Designing a minibinder against a GntR C-terminal domain

A phenylalanine on one of the target's helices lies within reach of both helices of the binder, amid a hydrophobic surface edged with charged side chains. The target is a GntR C-terminal domain-containing protein from Gammaproteobacteria, and the binder has 65 residues. Every structure and outcome here comes from prediction, not from an assay.

Target sequence: MQEYWNYLDSQLLDWLIDMEKTEHLYQEFLSLRKAIEPEACACAARNATVEQRMQLSALFQEMDRISKGFDHEGWVDADLEFHRLIFISTGNSFFLPFANVLTTMFKSFFHHASKRGTTCIEEHRLIYEAIMAGNAEKARQASEELLNQSDQELEAIQQ

Starting binder: SDDIDEATARRFFREAASLVRAALREDPDLGTETSQRLMREAGALVQRAVRYYVKNGILDPAPSN

Folding the sequences together gives this model.
């Protein structure tokens, strides 16, 4: 039990304070995401046009490159666009208002929480591949897995 | 009104999630009037909650792109 117990970095303390202020918001946000995102992914797998699938492919290739290059801001922007494009690719405009809300909340939340450099690229790959294959059930399950990883990462930080 | 408190904003998120689940249970393709109405109601609640958090500096304003 080294100096770590007897000393808190001011940066770590600031992060803990910010997380406490946003903890309830993140929990409610994750609950909303769990309610809508898996079905949006399934719907996109069924309904995405050829053009939308080409756009998603180009975006995923960019995300893969960014994940290897430690470009935090670039990753956040690409991740937000990936999720937004999925909502557009459902072909159903009733998903779109939630894309805008999720984008707002992701931007703020990633600015606080994801500065540690973790990207979850493999979880995004599973969603991407299921949508490209037109496999709605796999797309739903992959989206659920990504959301479960986010929940587990938050729990690990708070322990 | 626009002057809600944090407890109300949190409740609006929970109610919105419940409404989204009800809408998707009604019709996963959101093709019925009932499912669409539930989604619109959920969206309105979320927008009010987000406005509270933006006004109070907890969330950033929506991105412009």

Each variant is made from the best design so far and compared with it. Mutations are always in the binder, while three-letter names such as Phe98 denote target residues unless marked as the binder's.

1. Problem: Loop aspartate 29 forms a salt bridge with Arg46 and a backbone hydrogen bond to Asn92. What does mutating aspartate 29 to tyrosine do? Solution: The variant scores about level and is set aside. Tyrosine rests against Arg46 and keeps the backbone bond, so packing may substitute for charge pairing.

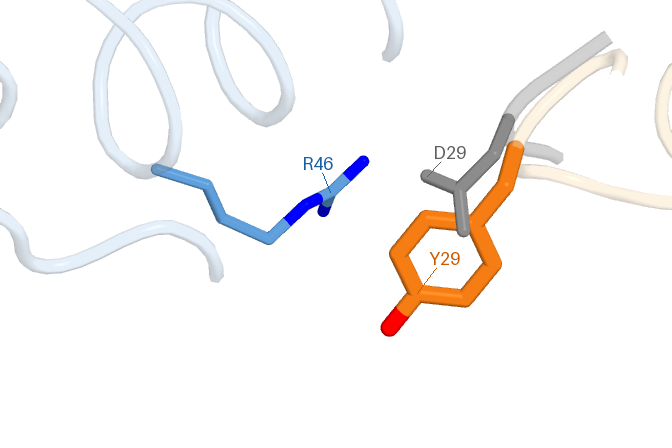
Aspartate 29 to tyrosine beside Arg46, with the old side chain gray, the new one orange and target residues blue. The close-ups each come from a single predicted structure, whose polar contacts are dashed; a bond that most other predictions lack is treated as absent in the text.

2. Problem: Arginine 21, in the first helix, hydrogen-bonds to Ser31 and contacts Ala35, while loop proline 28 grazes Glu39. How do arginine 21 to glutamine and proline 28 to leucine fare? Solution: They come out behind in the prediction. Glutamine only brushes Ala35, and leucine skims Glu39 and Arg46. The lost hydrogen bond may matter, but neither mutation is tested alone.

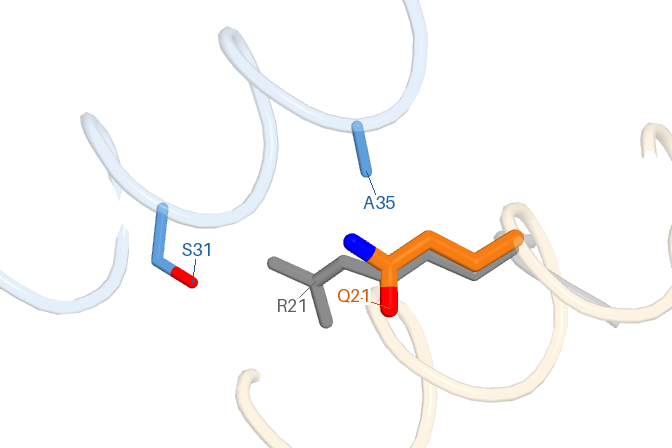
Arginine 21 to glutamine, with Ser31 and Ala35.

3. Problem: Alanine 42, in the second helix, sits against Phe98. What follows from alanine 42 to tryptophan? Solution: The predicted effect is strongly negative. The binder cannot be placed reliably, probably because the large ring has no room.

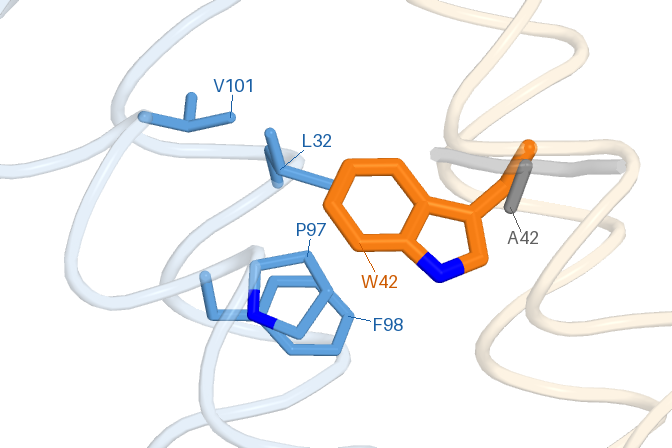
Alanine 42 to tryptophan, with Leu32, Pro97, Phe98 and Val101.

4. Problem: Glutamine 36 and arginine 40, in the second helix, both contact Phe94, and loop proline 63 brushes Thr104. What about glutamine 36 to tryptophan, arginine 40 to methionine and proline 63 to serine? Solution: This variant scores below the best design so far. Its placement is uncertain, leaving no dependable contacts from which to assign blame.

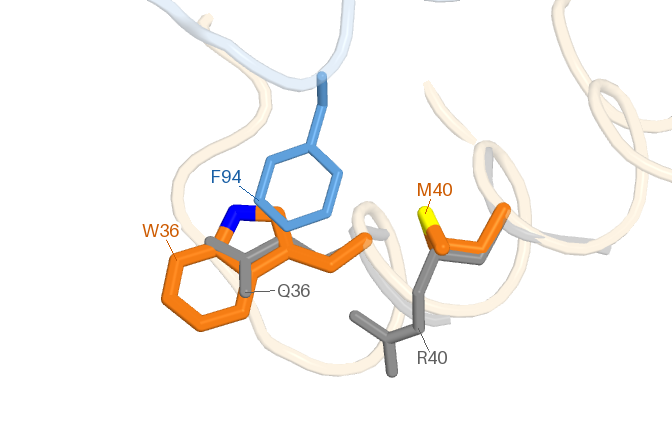
Glutamine 36 to tryptophan and arginine 40 to methionine, with Phe94.

5. Problem: Alanine 16, in the first helix, grazes Leu32, and glutamine 36 lies against Phe94. How do alanine 16 to valine and glutamine 36 to phenylalanine compare? Solution: They fall far behind in the prediction, with no trustworthy binding arrangement. Added bulk at either position could be responsible.

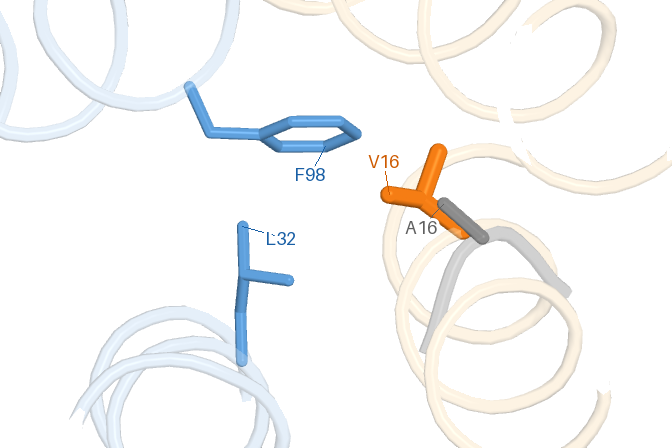
Alanine 16 to valine, with Leu32 and Phe98.

6. Problem: Phenylalanine 13, in the first helix, touches Leu25, Glu28, Leu32 and Met105. What happens with phenylalanine 13 to serine? Solution: The prediction hardly moves, and phenylalanine stays. Serine merely brushes Glu28, and binder Ala42 loses Phe98. However, binder Arg10 gains a salt bridge with Glu28 and binder Val50 reaches Thr104, which may compensate.

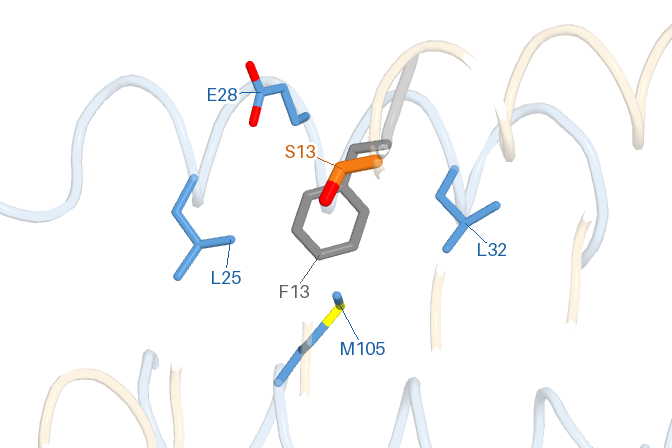
Phenylalanine 13 to serine, with Leu25, Glu28, Leu32 and Met105.

7. Problem: Alanine 42 meets Phe98, and loop proline 61 lightly touches Thr104. Where do alanine 42 to leucine and proline 61 to leucine lead? Solution: The pair scores far below the best design so far, and the binder's position is unresolved. Crowding at 42 would fit the tryptophan result, though the loop mutation may contribute.

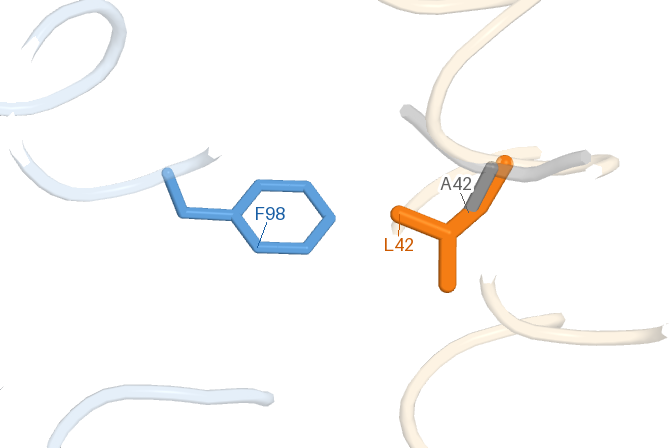
Alanine 42 to leucine, with Phe98.

8. Problem: The ring at position 13 lies among Leu25, Glu28, Leu32 and Met105. What does phenylalanine 13 to tyrosine bring? Solution: The predicted effect is negative. The same partners remain, so contacts do not explain it. Perhaps the ring carries its hydroxyl into hydrophobic surroundings that the short serine never reaches.

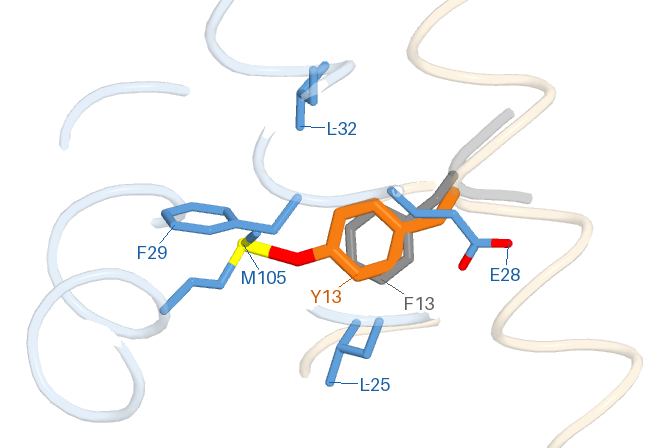
Phenylalanine 13 to tyrosine, with Leu25, Glu28, Phe29, Leu32 and Met105.

9. Problem: Glutamine 36 rests on Phe94. How does the shortening of glutamine 36 to asparagine fare? Solution: It comes out behind in the prediction. Asparagine still meets Phe94 and binder Leu59 gains Thr104, but binder Arg21 loses its bond to Ser31 and binder Ala42 loses Phe98. Glutamine may help seat the helices.

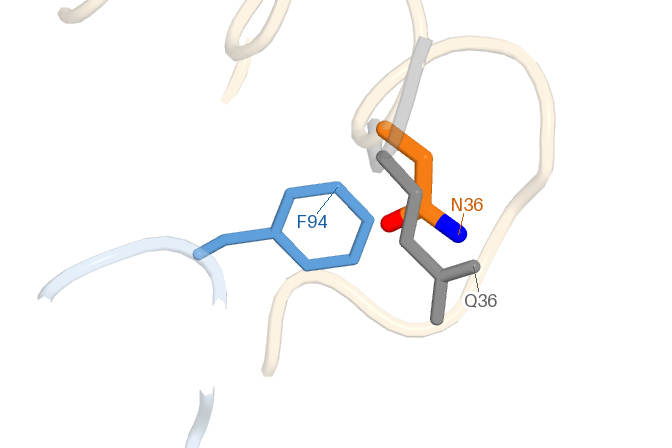
Glutamine 36 to asparagine, with Phe94.

10. Problem: Valine 20, in the first helix, contacts Ala35, Ile36 and Phe98, while loop isoleucine 58 grazes Thr22 and Leu25. What comes of valine 20 to alanine with isoleucine 58 to phenylalanine? Solution: The variant comes out ahead in the prediction, and both mutations are kept. Alanine retains Ile36, phenylalanine settles against Thr22, and binder Leu24 gains Phe95. A closer helix fit or firmer loop contact could explain the gain.

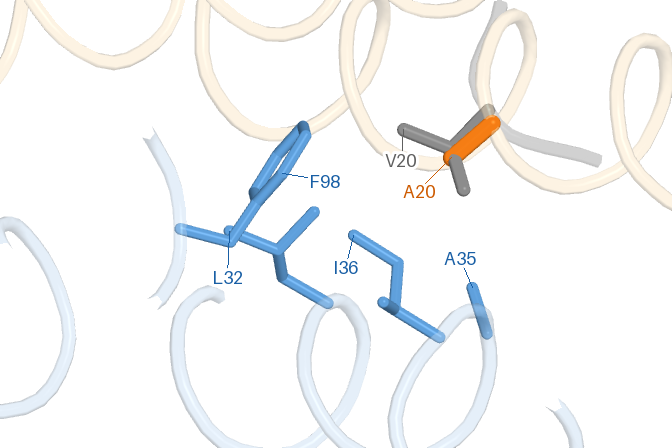
Valine 20 to alanine, with Leu32, Ala35, Ile36 and Phe98.

11. Problem: Tyrosine 53, in the second helix, leans on Leu25. What is the effect of tyrosine 53 to lysine? Solution: It scores below the best design so far. Lysine only skims Trp15, the binder shifts, and binder Met39 loses Phe94. The ring probably steadies this end by covering a hydrophobic side chain.

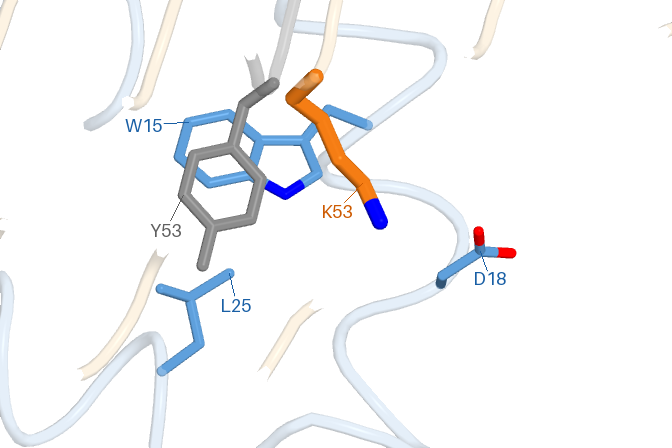
Tyrosine 53 to lysine, with Trp15, Asp18 and Leu25.

12. Problem: Methionine 39, in the second helix, now touches Phe94, Phe95 and Phe98, arginine 40 meets Phe94, and proline 63 meets Thr103. How do methionine 39 to valine, arginine 40 to glutamate and proline 63 to isoleucine perform? Solution: The predicted effect is negative. Valine misses Phe95, glutamate keeps Phe94, and isoleucine finds no lasting partner. Ile36 trades binder Ala20 for binder Leu24. Methionine's reach may suit the aromatic cluster, but its role is not isolated.

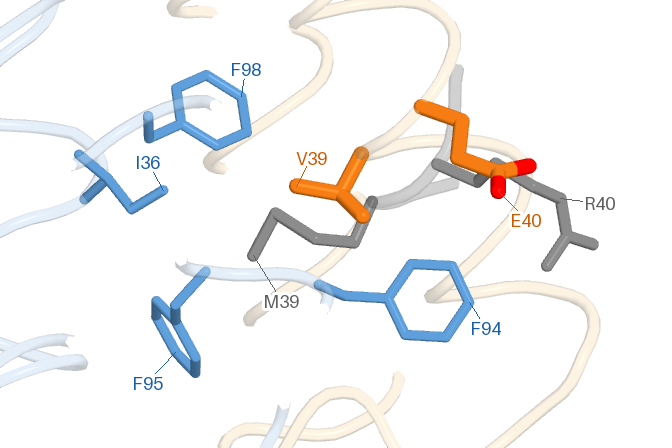
Methionine 39 to valine and arginine 40 to glutamate, with Ile36, Phe94, Phe95 and Phe98.

13. Problem: Serine 64, in the tail, has no persistent target contact. What does serine 64 to glycine do? Solution: The two designs score alike, and serine stays. Binder Val50 gains Thr104, but glycine also lacks a partner, which probably explains the indifference.

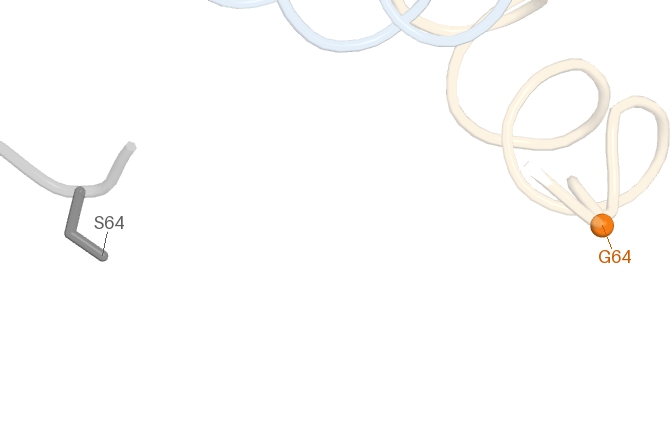
Serine 64 to glycine, with the old binder laid onto the new pose and no target residue near enough to draw.

14. Problem: Loop leucine 59 contacts Leu25, Thr104, Met105 and Ser108. How does leucine 59 to valine compare? Solution: It scores above the best design so far and is carried forward. Valine gives up only Leu25, while binder Val50 gains Met105 and binder Leu30 loses a backbone bond to Asn92. The smaller side chain may let the second helix approach Met105.

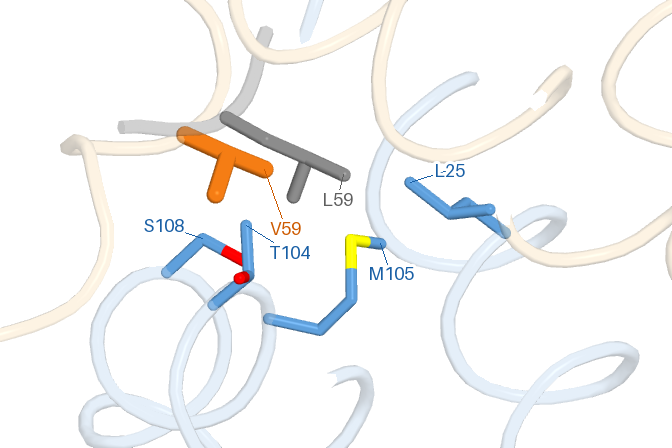
Leucine 59 to valine, with Leu25, Thr104, Met105 and Ser108.

15. Problem: Arginine 10, in the first helix, lies along His24, Leu25 and Glu28, while loop glycine 57 has no regular partner. What about arginine 10 to isoleucine with glycine 57 to tryptophan? Solution: The predicted effect is neutral, and neither is kept. Isoleucine drops Leu25, tryptophan reaches Lys21 and Thr22, and Met105 trades binder Val59 for binder Tyr53. Gains and losses may cancel.

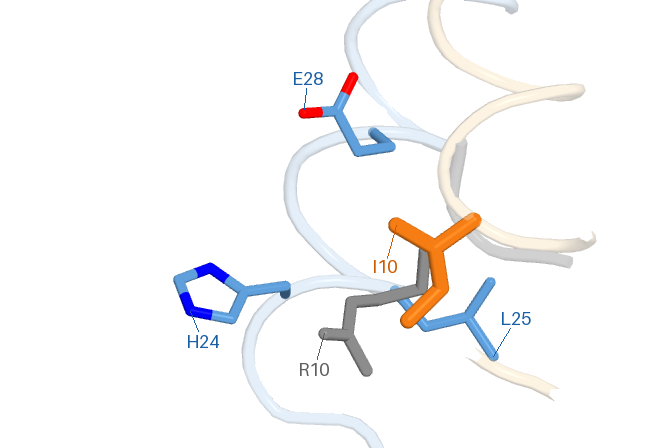
Arginine 10 to isoleucine, with His24, Leu25 and Glu28.

16. Problem: Leucine 24, in the first helix, meets Glu39, and loop leucine 30 meets Phe95. What follows from leucine 24 to isoleucine and leucine 30 to alanine? Solution: They come out behind in the prediction. Isoleucine keeps Glu39, alanine contacts Phe94 in place of Phe95, and binder Met39 loses Ile36. The backbone bond to Asn92 passes from binder Asp29 to binder Pro28, and the aspartate bonds to Asn47. Uncovering Phe95 is one possible cost.

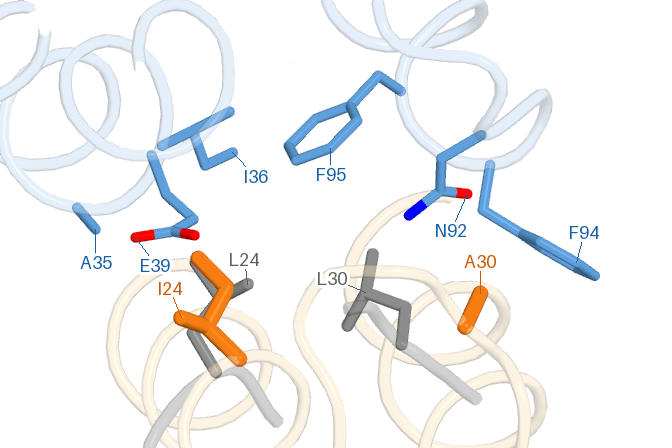
Leucine 24 to isoleucine and leucine 30 to alanine, with Ile36, Glu39, Asn92, Phe94 and Phe95.

17. Problem: Alanine 42 now only grazes Phe98. What does alanine 42 to valine do? Solution: The predicted effect is strongly negative. Valine brushes Leu32 and Phe98, and the binder shifts. Despite gains elsewhere, binder Phe13 loses Met105 and binder Met39 loses Ile36 and Phe95. As with tryptophan and leucine, space appears too tight.

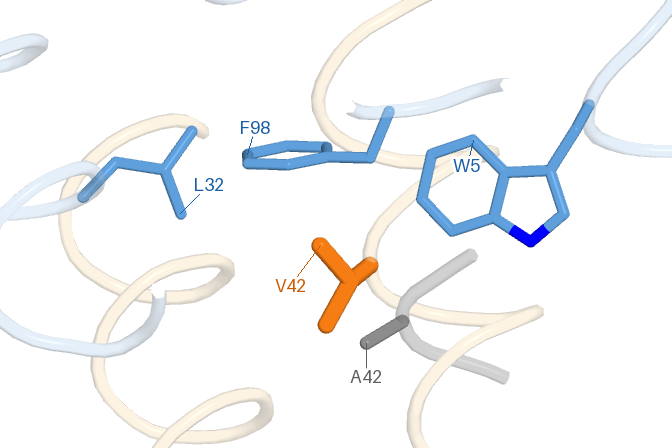
Alanine 42 to valine, with Trp5, Leu32 and Phe98.

18. Problem: Arginine 14, in the first helix, forms a salt bridge with Glu28, leucine 24 meets Glu39, and methionine 39 touches Ile36, Phe94, Phe95 and Phe98. How do arginine 14 to tyrosine, leucine 24 to isoleucine and methionine 39 to valine fare? Solution: They score far below the best design so far, without a reliable placement. Losing both a charge pair and hydrophobic reach may be too much, though the causes cannot be separated.

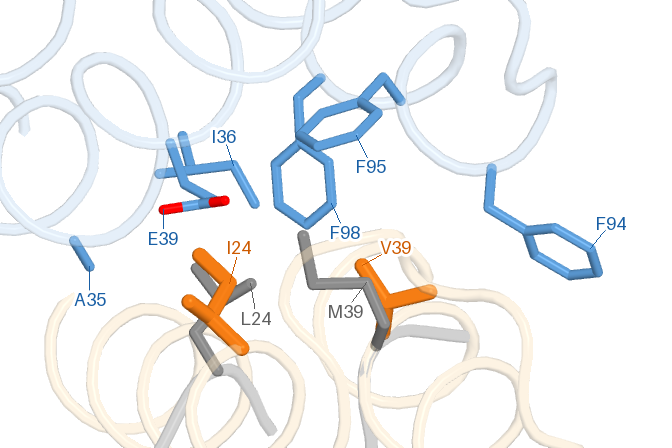
Methionine 39 to valine and leucine 24 to isoleucine, with Ile36, Glu39, Phe94, Phe95 and Phe98.

19. Problem: Leucine 24 contacts Glu39, proline 28 grazes it, and glycine 43, in the second helix, skims Pro97 and Phe98. What comes of leucine 24 to phenylalanine, proline 28 to arginine and glycine 43 to glutamate? Solution: The variant comes out ahead in the prediction, and all are kept. Phenylalanine spans Ile36, Glu39 and Phe95, while binder Met39 gives up Ile36 and Phe95. Arginine forms a salt bridge with Glu39, though it lies against the like-charged Arg140. Glutamate rests on Pro97 and Phe98. Any of these new contacts may supply the gain.

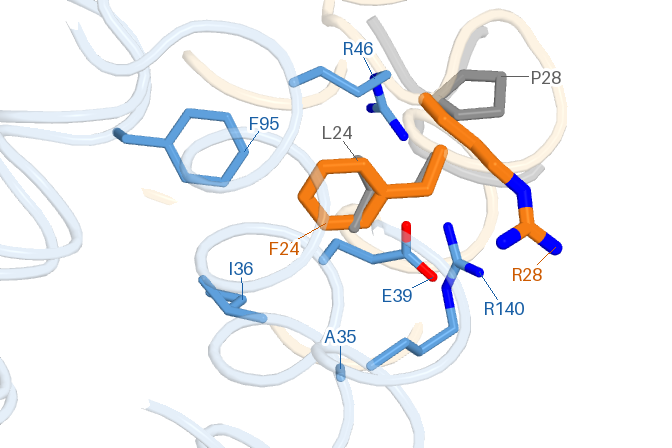
Leucine 24 to phenylalanine and proline 28 to arginine, with Ile36, Glu39, Phe95 and Arg140.

This last variant is the best overall, scoring far above the start with a confidently predicted interface. It carries valine 20 to alanine, leucine 24 to phenylalanine, proline 28 to arginine, glycine 43 to glutamate, isoleucine 58 to phenylalanine and leucine 59 to valine.

Final binder: SDDIDEATARRFFREAASLARAAFREDRDLGTETSQRLMREAEALVQRAVRYYVKNGFVDPAPSN

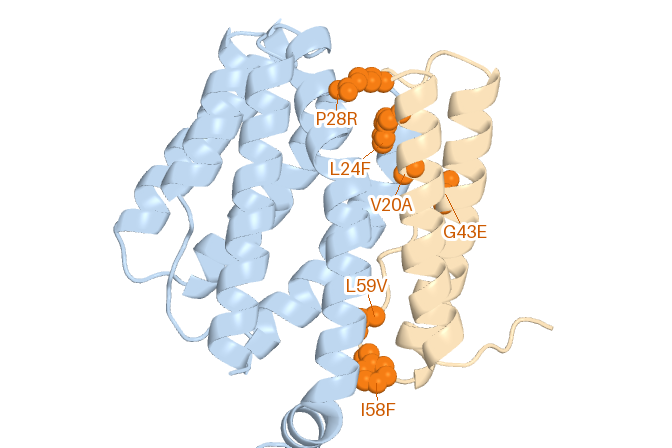
The final complex, with the target pale blue, the binder pale orange and side chains that differ from the start as orange spheres.

The predictions favor a binder that covers the hydrophobic surface without crowding it. Around Ile36, Phe94, Phe95 and Phe98, that means alanine at binder position 42, glutamine at 36, and probably long hydrophobic side chains at 30 and 39. Toward Leu25 and Met105, they favor tyrosine at 53 and a compact valine at 59. At the charged edge, the best design pairs binder Arg14 with Glu28, binder Arg28 with Glu39 and binder Asp29 with Arg46, though the last pairing appears replaceable. Binder Ala20 with Phe58, and binder Phe24 with Arg28 and Glu43, are supported only as groups. The predictions argue against enlarging position 42, shortening 36, putting lysine at 53, or putting tyrosine at 13, where phenylalanine and serine score alike.